Nanobody variants against a Dabb family protein

The starting design was a 123-residue nanobody (VHH) that sat against helices and strands of a Dabb family protein from Actinomycetota, with CDR3 supplying most of the contact. All structures and binding outcomes described here were computed, not measured.

Target sequence: MLNHVVLLSFKESTTEEVIADITTSLTALAPKIPTVRNFSVNADLGLAEGNSQMIIMAEFDDLAGYELYRDHPAHQLVIKEKIMAELSHRAAVQYSS

Starting nanobody: QVQLQESGGGLVQAGGSLRLSCTTSGFTSSIKSLSWFRQAPGEEREFVGAIDLSSGSTDYADSVKGRFTISRDNAKNTFYLQMNSLKTEDTAVYYCAASSDFYYFLPDVSDYWGQGTQVTVSS

Structure prediction before any mutation:
């Protein structure tokens, strides 16, 4: 099982409404991308200063499944049209389980 | 193996135009984008614009939109940054960069960088 975890942080100008819209748009990717297993997108709870603001978690059977998600036109469109203008920082890790 | 080299920088008067080139080699199918960044003295690298290698779609920073254009010549393995209506604020070292990630507008995700070319816009 290939696991993919992403943390996103947004610009100070980015509102909670915009973050919620991004969450909704990302969550809607799961039914469009057949290789995605156990997909979730959640907002940070705000319990500590300096936290990232959003977490994305996805599982794939293998590297090929991850690459189809990474390269999928629907995913690229969400990044380009909703995330690009708002994002200040991204961290990511992939690991096997 | 992946190599990028910028050229075409120089001195230009405000209001003028300049075209930068980024010659590429060794790109694998994992490379998804070619981006331009710039860095003025004492500042962080700033996204200028990018081209998606599969679709040819381009994106630009608000500060350059309408003035700068990215194009490519596949036969020459070369990407261009056409800079028009140049301002003194455009003075910087310009870098081309390649990324396997669609977050190409963040410098931290770029995997490969050129060495940079100086653009100086005089008043």

Numbering is sequential along each chain and follows no antibody scheme. In the binder's CDR3, F102 lay against target R70, D71 and Q76, while Y103, F105 and L106 covered target I79, M84, L87 and R90 between them. Around this patch, binder K32, D59 and D101 formed salt bridges with target D71, K80 and R90, respectively. Binder S57 hydrogen-bonded to target K80, and framework F47 rested on target M84.

Round 1. The CDR3 mutations Y104R and D108I gave a large predicted loss relative to the starting design. Binder Y104 had made no steady contact, and D108 had only grazed target H89. The variant could not be placed on the target with confidence, and the sparse original contacts did not explain why.

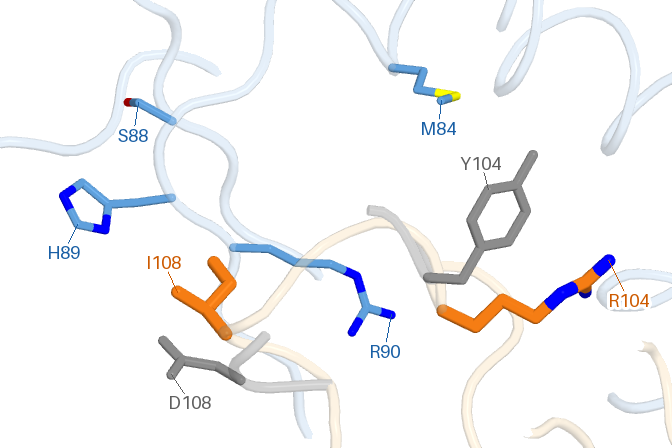
Y104R and D108I near target M84, S88, H89 and R90, with old side chains in gray, new ones in orange and target residues in blue. These views use one predicted model apiece and draw its polar contacts as dashes; the text goes by what most predictions agree on, which may be fewer bonds.

Round 2. With Y103N and Y104I, computed binding fell far below that of the start. Binder Y103 had lain against target I79, L87 and R90, and no reliable pose emerged for the variant. Small, polar asparagine probably could not cover that largely nonpolar surface, although the loss of the neighboring ring may also have mattered.

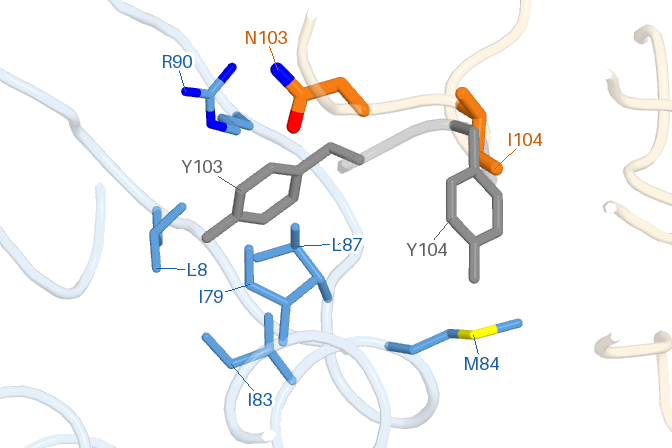
Y103N and Y104I, laid onto the earlier design's pose, beside target I79, M84, L87 and R90.

Round 3. D101I and F102V were predicted to destabilize the starting complex. Isoleucine removed the charge that had paired with target R90, and valine offered less reach than the ring that had met target R70, D71 and Q76. Either could have been responsible, and the new binding geometry was uncertain.

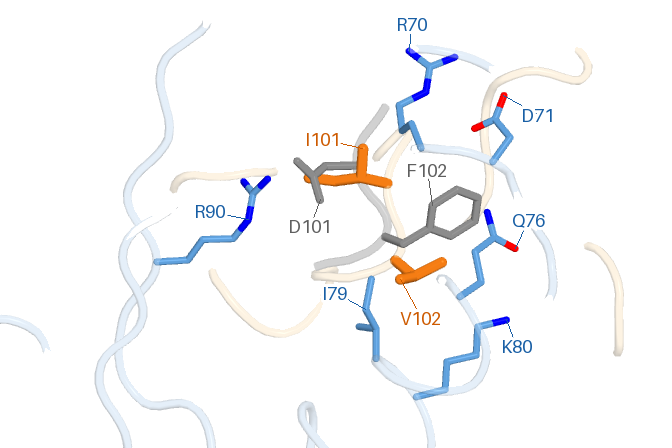
D101I and F102V with target R70, D71, Q76 and R90.

Round 4. The modelled interface deteriorated when F105G and L106D were made in the starting design. Binder F105 had covered target I79, M84 and L87, with L106 alongside on target L87 and R90. No dependable pose was found, but deleting one hydrophobic side chain and charging the next plausibly cost nonpolar packing, whatever attraction aspartate had for the target arginine.

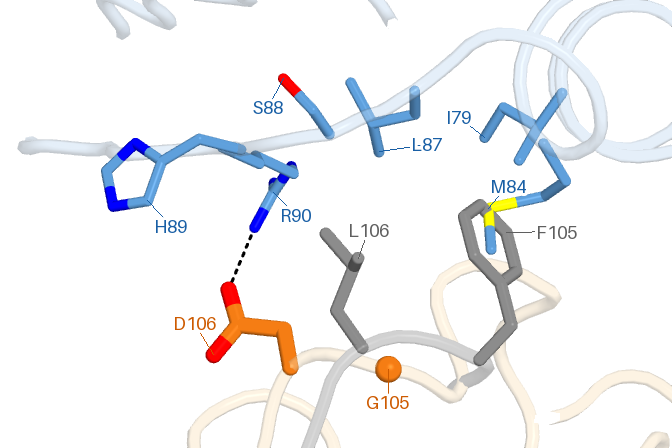
F105G and L106D beside target I79, M84, L87 and R90.

Round 5. Pairing F102I with L106H brought a predicted loss, so the start remained the best design so far. Isoleucine took away the flat ring beside target R70, D71 and Q76, while histidine put a more polar group where leucine had touched target L87. The variant's placement was unresolved, but together with round 3 it suggested that hydrophobicity alone was not enough at binder position 102.

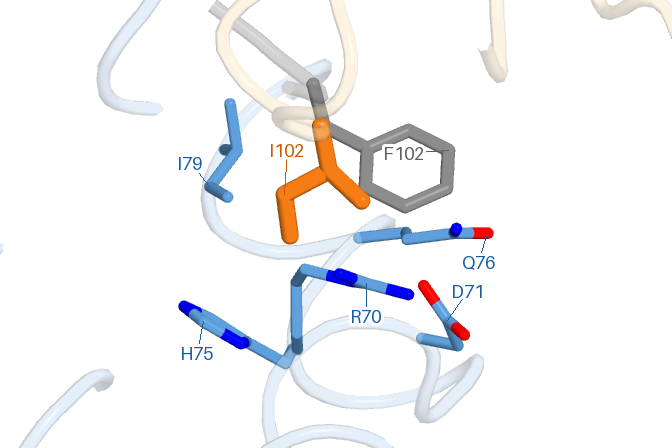
F102I with target R70, D71 and Q76.

Round 6. Computed binding went up with F102Y and D108E, and both were carried forward. Binder Y102 kept the ring's packing against target R70, D71 and Q76 and added a hydrogen bond to Q76, a reasonable match for this polar, helical surface. The longer E108 only brushed target S88, H89 and R90. The hydrogen bond was the more obvious explanation, though neither mutation was tested alone.

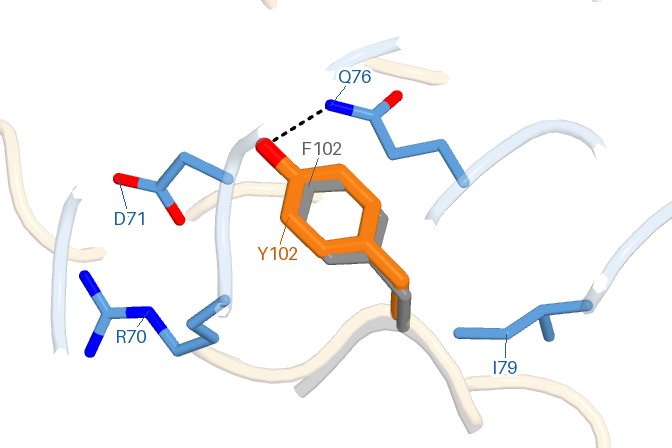
F102Y beside target R70, D71, Q76 and I79.

Round 7. K32H and Y103I, added to the round 6 design, made the modelled interface deteriorate sharply. Binder K32 in CDR1 had paired with target D71 while lying near the like-charged R70, so a mostly neutral histidine would be expected to weaken both attraction and repulsion. Isoleucine kept binder position 103 hydrophobic but lacked the broad ring that had spanned target I79, L87 and R90. No trustworthy pose was obtained, and the two effects could not be separated.

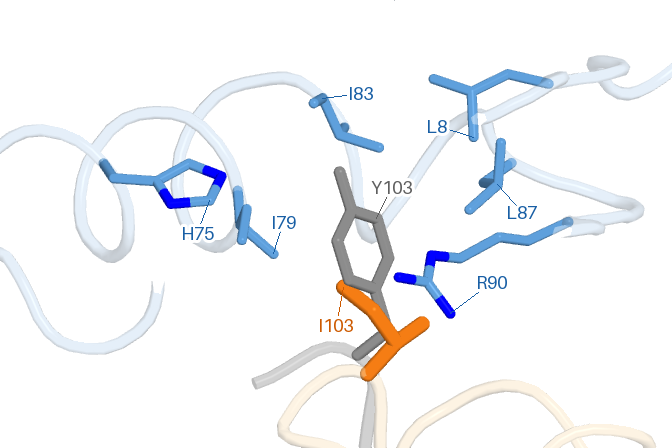
Y103I among target I79, I83, L87 and R90.

Round 8. A large predicted loss against the round 6 design followed Y103W and F105Y. Both positions stayed aromatic, yet the binder no longer had a well-defined placement. The original rings had shared target I79 and L87, so a bulkier indole may have crowded that patch, or the added hydroxyl at binder position 105 may have suited its nonpolar surroundings poorly.

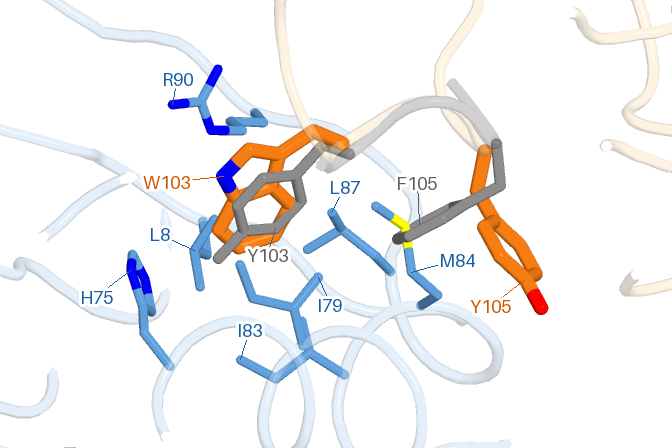
Y103W and F105Y with target I79, M84, L87 and R90.

Round 9. D101E and F105R lowered computed binding relative to the best design so far. Binder E101 preserved the salt bridge with target R90. R105 still touched target M84, but gave up target I79 and L87 and brought its positive charge near target K11. Elsewhere, binder Y102 gained a hydrogen bond to target D71, and binder D59 lost its salt bridge with target K80. These contacts pointed toward the arginine as the likelier cause without isolating it.

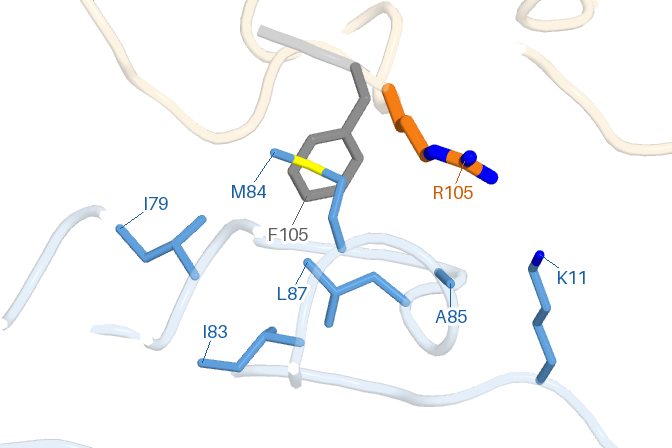
F105R beside target K11, I79, M84 and L87.

Round 10. K32H together with Y103G was predicted to destabilize the round 6 complex severely. Glycine left no side chain to meet target I79, L87 and R90 and may have loosened CDR3, and the resulting pose was unreliable. As in round 7, removing the lysine that had paired with target D71 could have contributed.

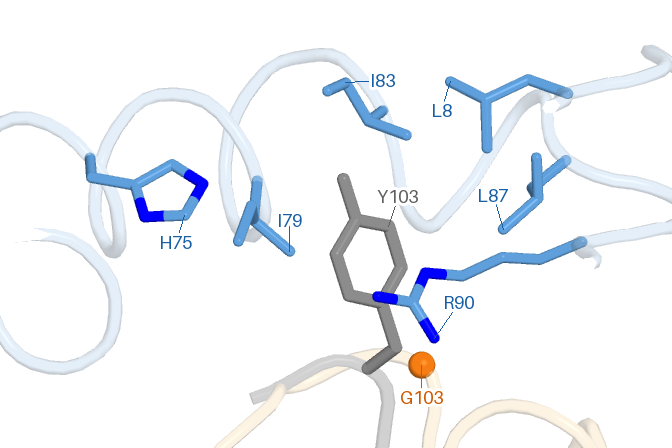
Y103G with target I79, I83, L87 and R90.

Round 11. After S57E and Y103Q, computed binding went down steeply from the best design so far. Binder S57 in CDR2 had hydrogen-bonded to target K80, and glutamate could in principle have paired with that lysine, but there was no credible pose to show it. Flexible, polar glutamine was probably a poor substitute for the ring against target I79 and L87.

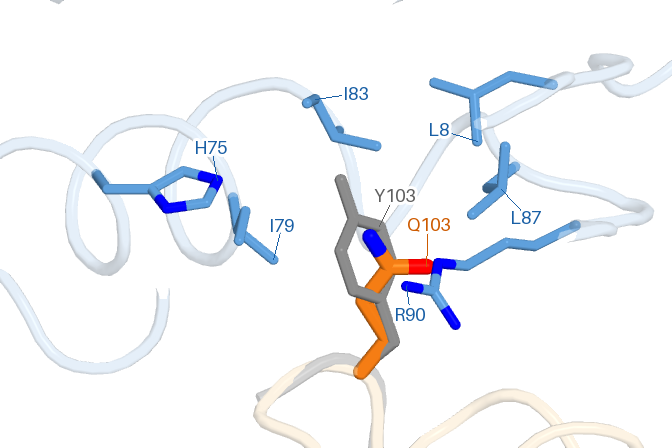
Y103Q near target I79, L87 and R90.

Round 12. Combining Y103W with F105L produced a large predicted loss relative to the round 6 design. Both side chains remained hydrophobic, but their position over target I79, M84 and L87 could not be established. Tryptophan at binder position 103 had now fared badly with two different partner mutations, suggesting that this patch was sensitive to shape as well as polarity.

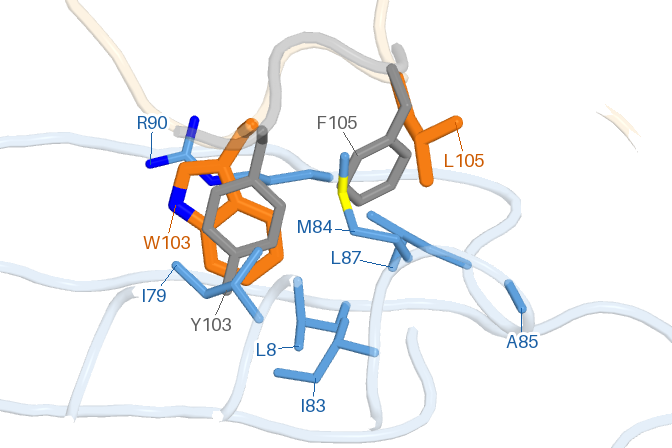
Y103W and F105L among target I79, I83, M84, L87 and R90.

Round 13. With D101Y and F105E the modelled interface deteriorated greatly, and the round 6 design stayed ahead. Tyrosine could not replace the salt bridge to target R90, and glutamate introduced a charge where phenylalanine had covered target I79, M84 and L87. Burying that charge would probably be costly, though the modelled arrangement was too uncertain to confirm it.

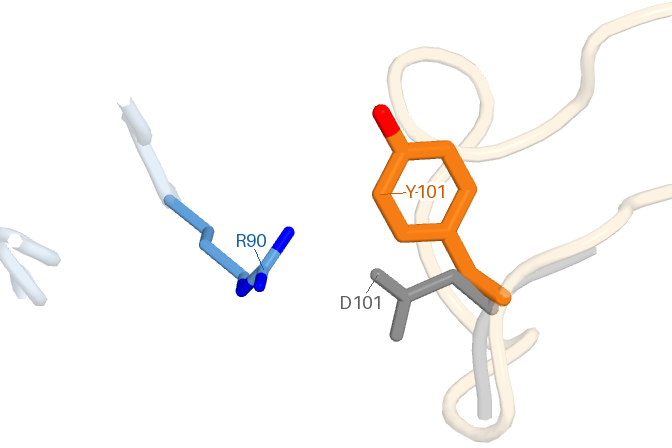
D101Y, laid onto the earlier design's pose, next to target R90.

Round 14. S33A in CDR1 and S110N in CDR3 gave a predicted gain over the round 6 design, and both were kept. Neither position made steady contact with the target before or after, so direct contacts did not explain the result. An effect on the binder's loop conformation was one possibility.

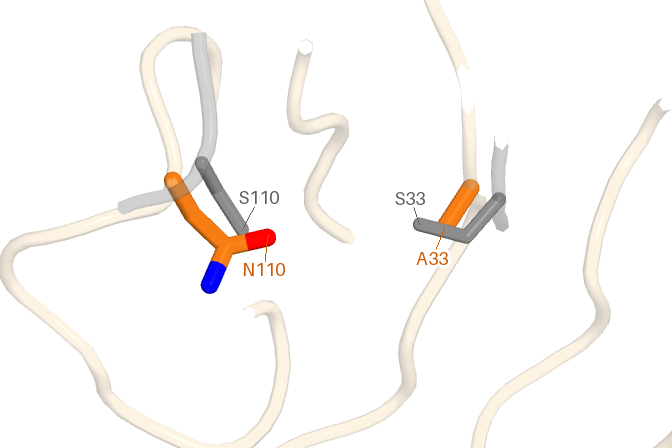
S33A and S110N, with no target residue close enough to be drawn.

Round 15. Y102W and L106Y were predicted to stabilize the round 14 complex and became part of the best design so far. Binder W102 lay against target R70, Q76 and K80 and hydrogen-bonded to target D71. Y106 retained leucine's contacts with target L87, H89 and R90, dropped the one with S88, and added a hydrogen bond to the R90 backbone. Binder Y103 also gained packing against target I83, as did binder Y104 against target K80. In exchange, binder D101 lost its salt bridge with target R90, and binder E108 lost the hydrogen bonds it had by then formed to target H89 and the R90 backbone. Larger rings bearing hydrogen-bonding groups apparently outweighed those losses, though each mutation's share was unknown.

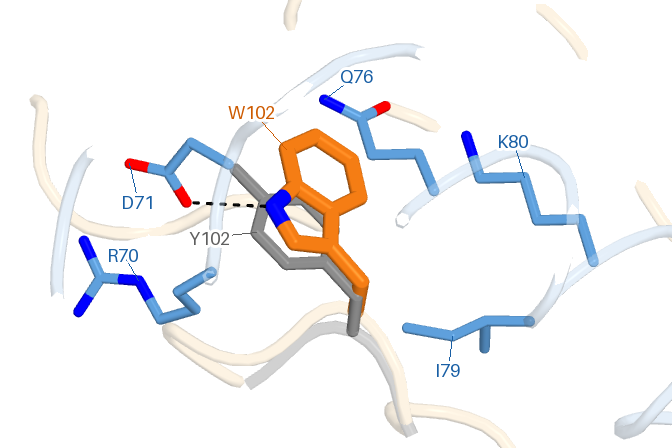
Y102W with target R70, D71, Q76 and K80.

Round 16. W102R and Y103V sent computed binding far below that of the round 15 design, which was retained. Arginine replaced the ring that had rested on the positively charged target R70 and K80, where it risked repulsion. Valine was probably too short to span target I79, I83, L87 and R90. No convincing pose was available to check either explanation.

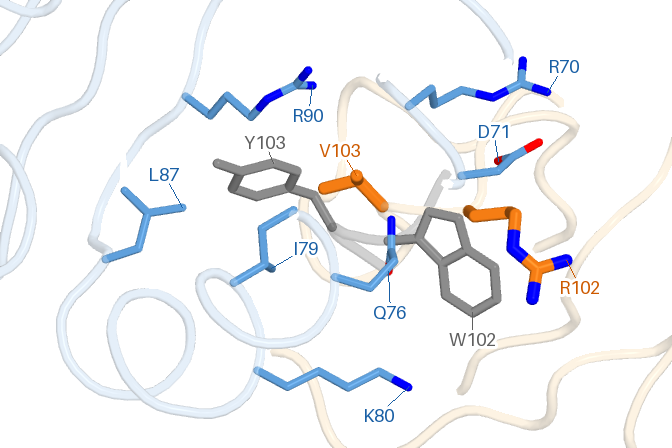
W102R and Y103V beside target R70, D71, I79, K80, L87 and R90.

The best design overall came from round 15 and carried S33A, F102W, L106Y, D108E and S110N relative to the start. Its computed binding was far better than the starting design's, and its interface was predicted with confidence.

Final nanobody: QVQLQESGGGLVQAGGSLRLSCTTSGFTSSIKALSWFRQAPGEEREFVGAIDLSSGSTDYADSVKGRFTISRDNAKNTFYLQMNSLKTEDTAVYYCAASSDWYYFYPEVNDYWGQGTQVTVSS

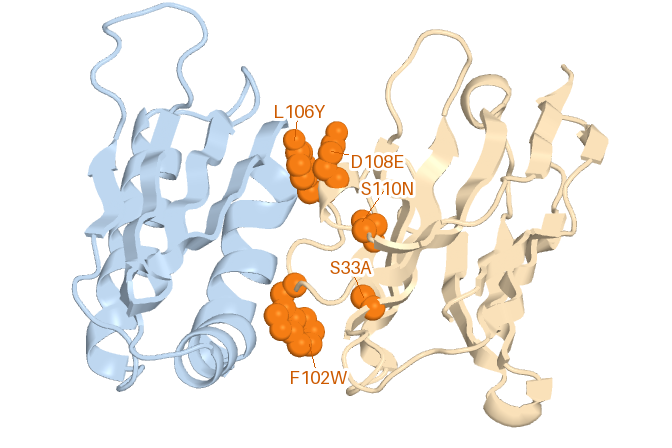
The whole final complex, with the target in pale blue, the binder in pale orange and side chains that differ from the start as orange spheres.

Against this target, the predictions favored an aromatic run at binder positions 102 to 106. At its center they preferred Y103 and F105 over the hydrophobic patch of target I79, I83, M84 and L87, with binder Y104 alongside on target K80 and M84. At its ends they favored large rings able to hydrogen-bond: tryptophan or tyrosine at 102, facing target D71 and Q76, and tyrosine at 106, reaching the target R90 backbone. Salt bridges flanked this run in the final model, joining binder K32 to target D71 and binder D52 to target K80, whereas the one from binder D101 to target R90 appeared dispensable.

The predictions disfavored aliphatic or positively charged residues at binder position 102, aspartate or histidine at 106, and every replacement tried at 104 and 105. Above all they favored leaving Y103 in place, since every variant that changed it showed a large predicted loss. Because mutations always came in pairs, these preferences rested on patterns across variants and were firmest where a position had been changed repeatedly.